# Nanobody substitutions at the interface with a bacterial protein-tyrosine phosphatase

The target was a bacterial protein-tyrosine phosphatase.

Target sequence: MHRPNLLVICGKNKRRSRTAEYIFKNDHRFNIRSAGLSPQSNRKISEGDLNWADVTLVMENDHRSKIRKLYSHLDLPAIEVLDIPDEYEFMDEELIEILTAKINTLLEIHFNA

Starting nanobody, numbered sequentially rather than by an antibody scheme: DVQLVESGGGLVQAGGSLRLSCAASGFTVGDYLMYWGRQAPGKGREWVSDIEPKSGNTYYASSVKGRFTISRDNAKNTLYLQMNNLKPEDTALYYCVKVSSFLGPPIEQVWGQGTQVTVSS

Computed backbone of the complex, before any changes:
């Protein structure tokens, strides 16, 4: 049995996806990486990230559409939309609660975690 | 047991510099995600900069990138924010935060009381 690989994506990898990575980085149930879609991202998404991921989480429907368009040549992992708007600061307490609840639910659905 | 005490704030003219310190006790600063936030009068809290545990990678809000530098001194157990080319819009209460994330339970954030920075035009 191996730990599932979780890739979390937002626009610029500054607030939403970095928050997700940090609140789960020491969680032994899975491995986590974060990245952004924009060229201005702290860490820009790569084909290597998509090939590594067992499940990809994005914040908005537009993010999923962009990944499918840009990487249509890959056998993409499942892409789940968390539906979290770009309204939160890094480590915002409400953002942490939303991310925790949504990610834990998705882990149960995908991996019985 | 965990305490964060900020200092180094004050009144400074636009274009000036200040260095904020956050003296930590009860834990080792290098082992945790630490960040500076600020809150201007009548506004919500704003993340300013953070420094990752161990690696020491740093990140900045767009409004301060290139002007502010976060750092830490593990021997002194102190977090710093060097603020250069200060602007009136940087006027705020500045506070440091320790983030505790162990094995994925509820995230605990411990806040300092803050140090006031006032930038006059």
């Amino acid at each position: 049995m191996h730990r599932p690989n979780l890739l979390v994506i937002c626009g610029k990898n500054k607030r939403r996806s970095r928050t997700a990575e940090y609140i789960f980085k020491n969680d032994h149930r899975f491995n986590i990486r974060s990245a952004g879609l924009s060229p201005q991202s702290n860490r820009k998404i790569s084909e290597g990230d998509l090939n590594w991921a067992d499940v990809t989480l994005v914040m908005e429907n537009d993010h999923r559409s962009k990944i499918r368009k840009l990487y249509s040549h890959l056998d993409l992992p499942a892409i789940e939309v968390l539906d979290i708007p770009d309204e939160y600061e890094f480590m915002d307490e409400e953002l942490i609660e939303i991310l925790t609840a949504k990610i834990n639910t998705l882990l149960e659905i995908h991996f019985n975690a | 047991d965990v305490q964060l005490v900020e200092s180094g704030g004050g009144l400074v003219q636009a274009g000036g510099s200040l260095r904020l310190s956050c003296a930590a006790s009860g834990f080792t600063v290098g082992d945790y995600l630490m960040y500076w936030g600020r809150q201007a009068p009548g506004k919500g809290r704003e993340w300013v900069s953070d420094i990752e545990p161990k690696s020491g990678n740093t990140y900045y809000a767009s409004s301060v990138k290139g002007r502010f530098t976060i750092s830490r001194d593990n021997a002194k157990n102190t977090l710093y924010l060097q603020m250069n080319n200060l602007k009136p819009e940087d006027t705020a209460l500045y506070y440091c935060v320790k983030v505790s994330s162990f094995l994925g339970p509820p995230i605990e954030q411990v806040w300092g009381q803050g140090t006031q920075v006032t930038v006059s035009s």

All structures and binding outcomes reported here were computed, and none was measured.

## CDR2 and CDR3 around target Arg18 and Tyr22

With D50E applied to the binder's CDR2, predicted binding was greatly reduced. Asp50 had formed a salt bridge with target Arg18 and rested against target Phe90, whereas the variant could not be placed reliably on the target. Glutamate kept the charge, which suggested that its extra length suited the site poorly. The starting design remained the parent sequence.

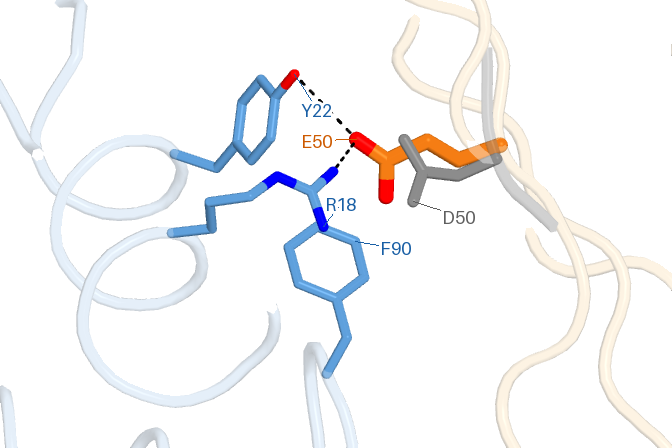
D50E with target Arg18, Tyr22 and Phe90; close-ups show the old side chain in gray, the new one in orange and target residues in blue. Each close-up shows one of several predicted models, with close polar atoms joined by dashes; some don't hold up in repeat predictions, and the text doesn't count them.

The P53E variant's affinity was estimated to be higher than that of the parent sequence. Pro53 in CDR2 had only grazed target Tyr22, while Glu53 packed against it, hydrogen-bonded to it and formed a salt bridge with target Lys25. These gains apparently outweighed losses at binder framework residue Trp47, which gave up its packing with target Arg15 and its backbone hydrogen bond to target Glu89. P53E was carried forward.

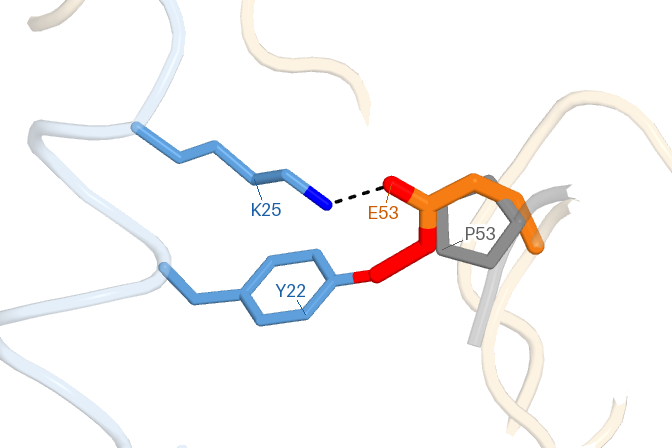
P53E beside target Tyr22 and Lys25.

S101N in the binder's CDR3 produced tighter modelled binding than the parent sequence. Ser101 had made a backbone hydrogen bond to target Asn26. Asn101 kept that bond, added one to the backbone of target Tyr22 and packed against both residues, while binder Trp47 recovered its bond to target Glu89. The longer amide side chain probably reached backbone groups that serine could not. S101N joined P53E in the parent sequence.

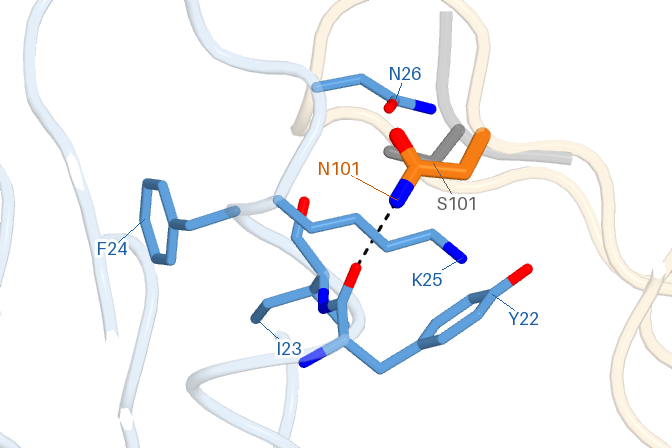
S101N with target residues Tyr22 through Asn26.

D50L was predicted to be strongly unfavorable for binding. The CDR2 contacts of Asp50 with target Arg18 and Phe90 gave way to a complex too uncertain to interpret. Leucine resembles aspartate in shape but has no charge, so losing the partner for Arg18 was a likely cause.

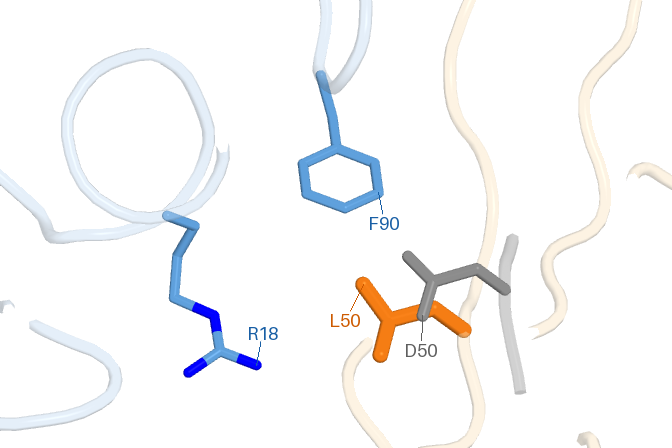
D50L near target Arg18 and Phe90.

With N101W applied in CDR3, computed binding fell sharply. Trp101 lay against target Tyr22, Lys25 and Asn26 but lacked the asparagine's hydrogen bonds. In the binder, Glu52 took over the contacts of Glu53 with target Tyr22, and Trp47 lost its bond to target Glu89. A larger packing surface seemed a poor replacement for polar contacts here, and Asn101 was retained.

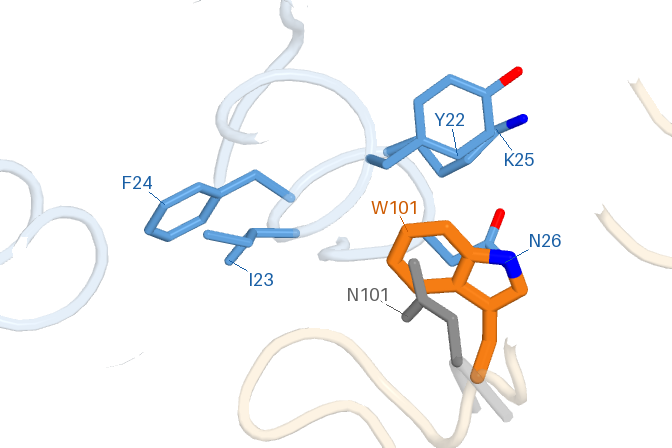
N101W alongside target residues Tyr22 through Asn26.

## CDR3 beside target Ile23 and the Asn26–His28 loop

The I107L variant's estimated affinity was far below that of the parent sequence. Ile107 in CDR3 had packed against Ile23 and Ile96, both in target helices. Leu107 kept Ile23 but exchanged Ile96 for target Tyr22 and Met91, and binder Asn101 lost its packing and hydrogen bond with target Asn26. Because the side chains are isomers, the position of the branch probably mattered more than hydrophobicity.

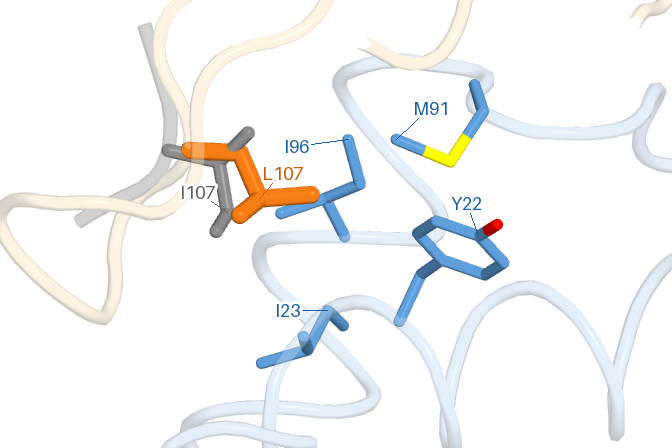
I107L among target Tyr22, Ile23, Met91 and Ile96.

G104P in CDR3 gave looser predicted binding than the parent sequence. Gly104 had brushed target Ile23, Asn26 and Asp27, whereas Pro104 made no persistent contact. Despite some gains elsewhere, binder Asn101 lost its backbone hydrogen bond to target Asn26, and binder Val99 lost its packing with target Met91. The rigid proline ring may have excluded a loop conformation open to glycine.

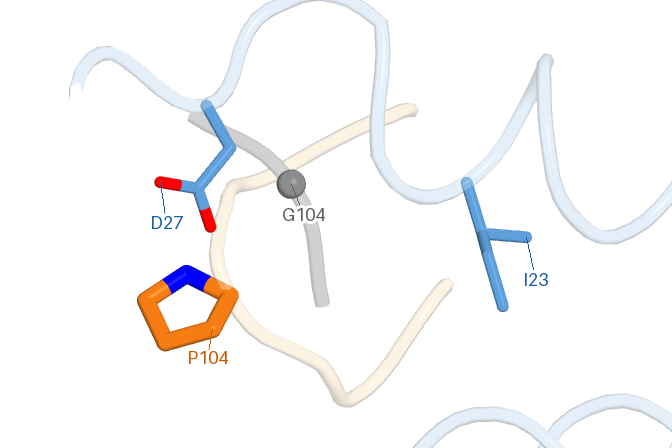
G104P with target Ile23 and Asp27.

L103F was computed to be neutral for binding. Leu103 in CDR3 had rested on target His28, while Phe103 only skimmed the target loop at Asn26, Asp27 and His28. The leucine contact therefore appeared to contribute little, and the aromatic ring offered no evident advantage. The parent sequence kept Leu103.

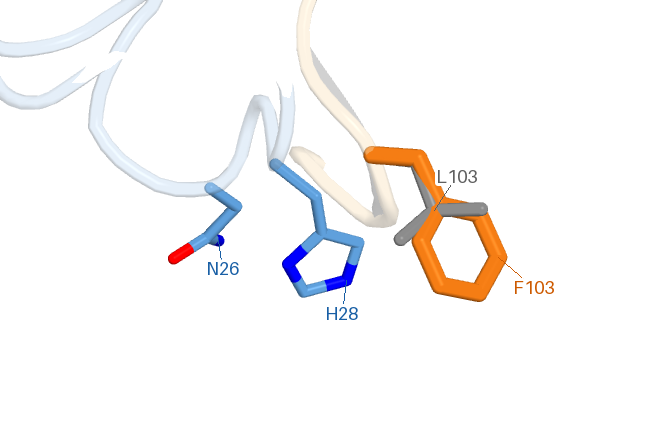
L103F near target Asn26 and His28.

With I107F applied, binding was expected to be much weaker. Phe107 preserved the contacts with target Ile23 and Ile96 and added target Met91. However, binder Val99 lost Met91, binder Tyr59 lost target Asn42, and binder Asn101 no longer bonded to the backbone of target Tyr22. The bulkier ring may have fitted only by displacing its neighbors, a cost that new contacts elsewhere did not appear to offset.

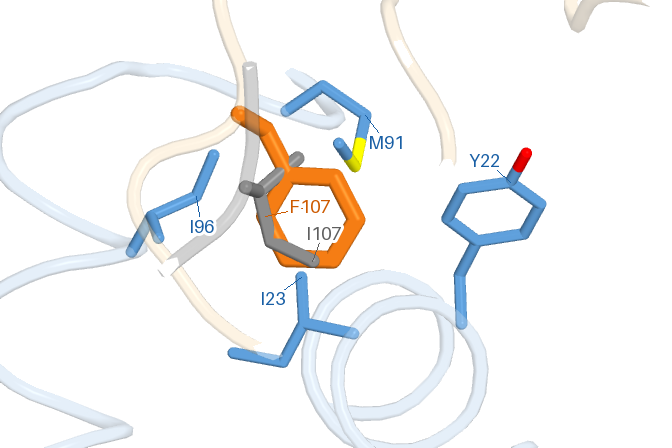
I107F with target Tyr22, Ile23, Met91 and Ile96.

The G104A variant's affinity was estimated to be lower than that of the parent sequence. Ala104 packed against target Asp27, which glycine had touched only lightly, but binder Asn101 lost its packing with target Asn26. Together with the proline result, this suggested that the loop needed glycine's small size or backbone freedom. Gly104 stayed in place.

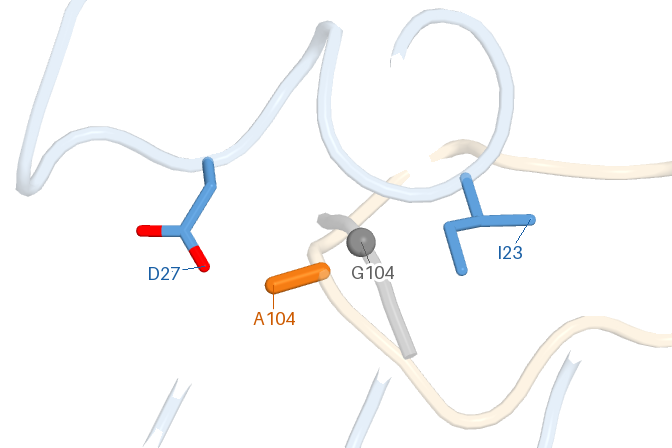
G104A beside target Ile23 and Asp27.

## CDR2 facing target Arg18 and Asn42

D50R in the binder produced far looser modelled binding than the parent sequence. No dependable bound arrangement emerged, so new contacts could not be assigned. Replacing the aspartate beside target Arg18 and Phe90 with a long cation presumably turned attraction into repulsion. The three substitutions at this position pointed to a need for both negative charge and short reach.

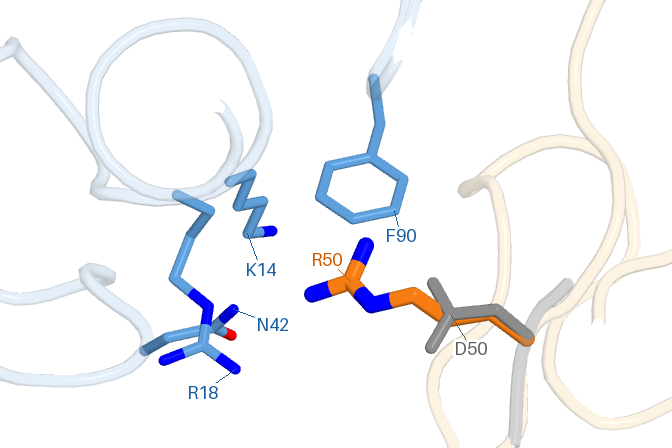
D50R with target Lys14, Arg18, Asn42 and Phe90.

Y59V was predicted to be favorable for binding. Val59 in CDR2 packed against target Arg18 and Asn42, as tyrosine had, so the differences lay elsewhere. Binder Trp47 gained packing with target Lys14 and Arg15, and binder Tyr60 gained a backbone hydrogen bond to Lys14. The binder also lost Trp47's packing with target Glu89, Glu52's salt bridge with target Arg18 and Glu53's hydrogen bond to target Tyr22. The smaller side chain may have let the framework settle closer to the target's Lys14 region. Y59V was added to the parent sequence.

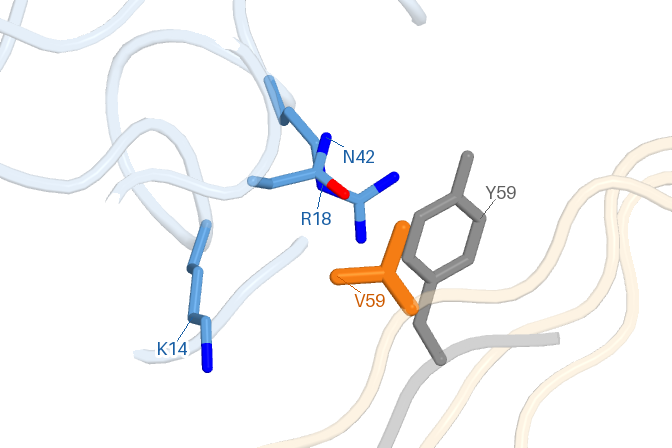
Y59V near target Lys14, Arg18 and Asn42.

## Contacts across the three CDRs

With L103E applied in CDR3, predicted binding dropped steeply. In the current parent sequence, Leu103 made only glancing contact with target Asn26, Asp27 and His28, yet the variant yielded no trustworthy complex. Lost packing hardly explained this. Repulsion from target Asp27 was plausible, although there was no reliable structure to support it.

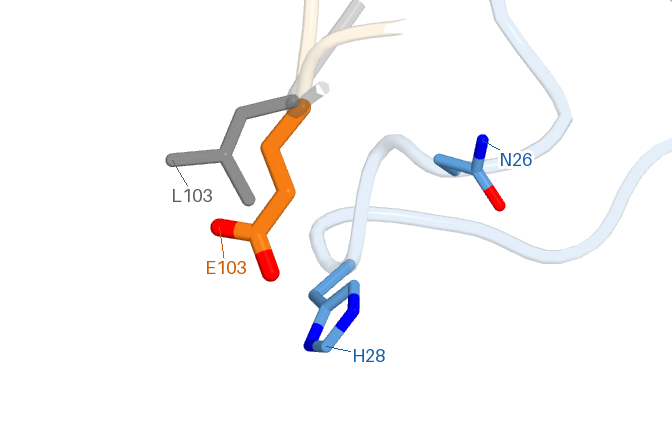
L103E beside target Asn26 and His28.

The E53W variant's computed affinity was lower than that of the parent sequence. Trp53 in CDR2 replaced the salt bridge to target Lys25 with packing against that lysine and target Tyr22. Binder Asn101 also lost its hydrogen bonds to target Tyr22, Ile23 and Asn26, although other CDR3 residues gained packing. As with the original proline, an uncharged residue seemed to suit this site less well than glutamate.

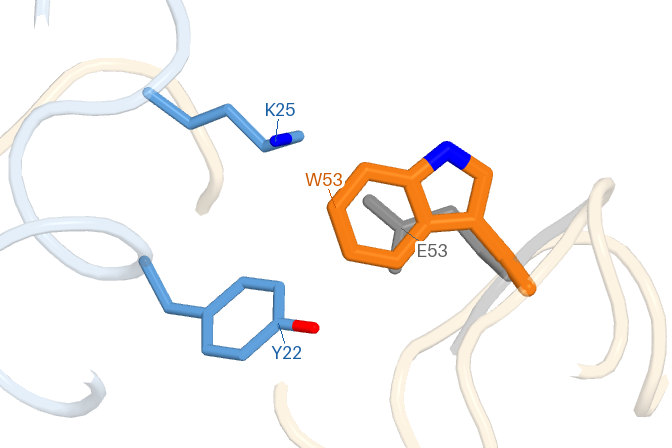
E53W with target Tyr22 and Lys25.

L33T in the binder's CDR1 led to looser predicted binding than the parent sequence. Leu33 had spanned target Tyr22 and Phe90, whereas Thr33 reached only Tyr22. The shorter, more polar side chain probably left the space between these aromatic rings underfilled.

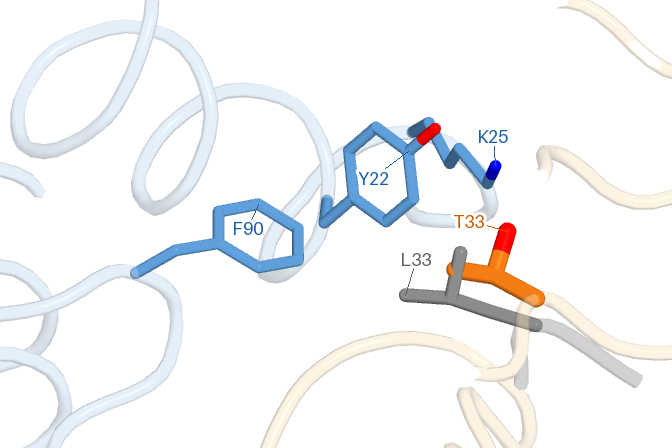
L33T among target Tyr22, Lys25 and Phe90.

V59D was modelled as highly unfavorable for binding. Where valine had packed against target Arg18 and Asn42, Asp59 kept the Arg18 packing, formed salt bridges with target Lys14 and Arg18, and hydrogen-bonded to Asn42. Binder Glu52 also paired with Arg18, while binder Ser62 lost its hydrogen bond to Lys14 and binder Gln109 its packing with target Met91. These contacts did not account for so large a decline. The cost of stripping water from a carboxylate, or of crowding it near binder Asp50 and Glu52, may have contributed.

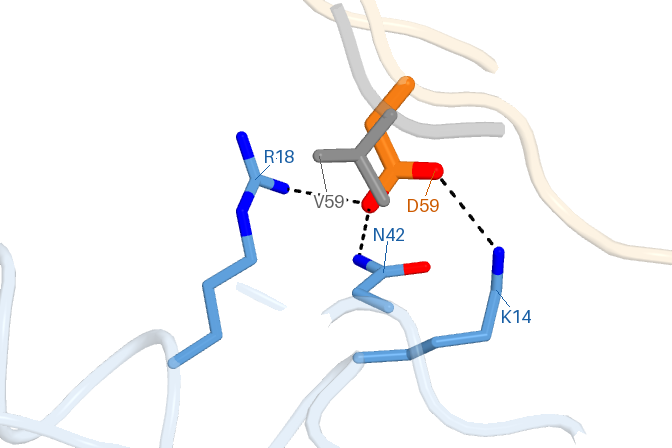
V59D with target Lys14, Arg18 and Asn42.

With L103R applied, predicted binding was roughly maintained. Like leucine, Arg103 only grazed target Asn26 and Asp27, and it neither retained the faint His28 contact nor formed a salt bridge. This CDR3 position thus appeared to tolerate hydrophobic or positive side chains, though not glutamate. The substitution was not adopted.

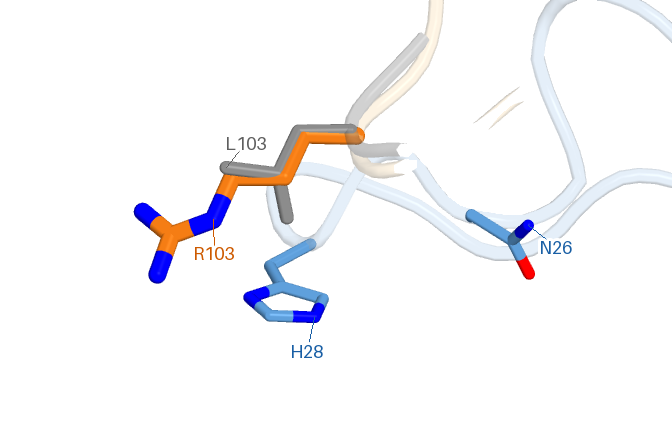
L103R near target Asn26 and His28.

## The complete interface

The best design combined P53E+S101N+Y59V. It was predicted to bind far better than the starting nanobody, and its interface was modelled with confidence.

Final sequence: DVQLVESGGGLVQAGGSLRLSCAASGFTVGDYLMYWGRQAPGKGREWVSDIEEKSGNTVYASSVKGRFTISRDNAKNTLYLQMNNLKPEDTALYYCVKVSNFLGPPIEQVWGQGTQVTVSS

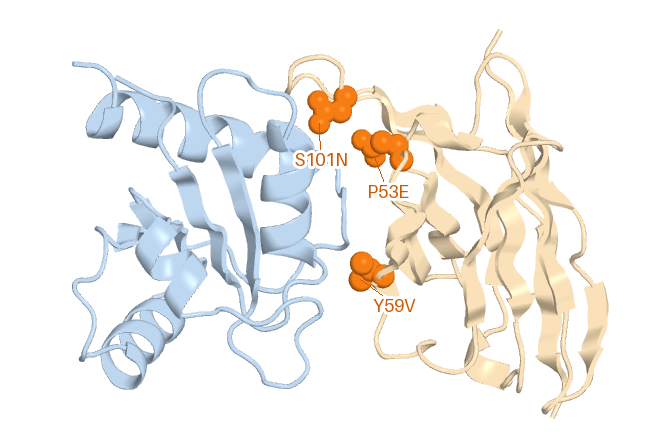
The final complex, with the target in pale blue, the binder in pale orange and the side chains of P53E+S101N+Y59V as orange spheres.

The predictions favored a binder that met the target's basic helical residues with precisely placed acids: a short aspartate at position 50 for Arg18 and a glutamate at 53 for Lys25. They also favored asparagine at 101, which bonded to the backbone of target Tyr22 and Ile23. The preferred hydrophobic residues were leucine at 33 across target Tyr22 and Phe90, compact valine at 59 against target Arg18 and Asn42, and isoleucine at 107 against target Ile23. Glycine was preferred at 104.

Binder positions that were never varied supplied the remaining contacts, so their preferences were untested. Trp47, Tyr60 and Ser62 lay around target Lys14; Tyr35, Val99 and Gln109 met target Met91; and Pro105 rested on target Ile23, Phe24 and Thr100.

The predictions argued against changing the length or charge of binder residue 50, placing acids at 59 or 103, trading polar contacts for tryptophan at 53 or 101, shortening 33 to threonine, adding a side chain at 104, or reshaping 107. Overall, they favored side chains that fitted their own site while preserving the hydrogen bonds of binder Asn101.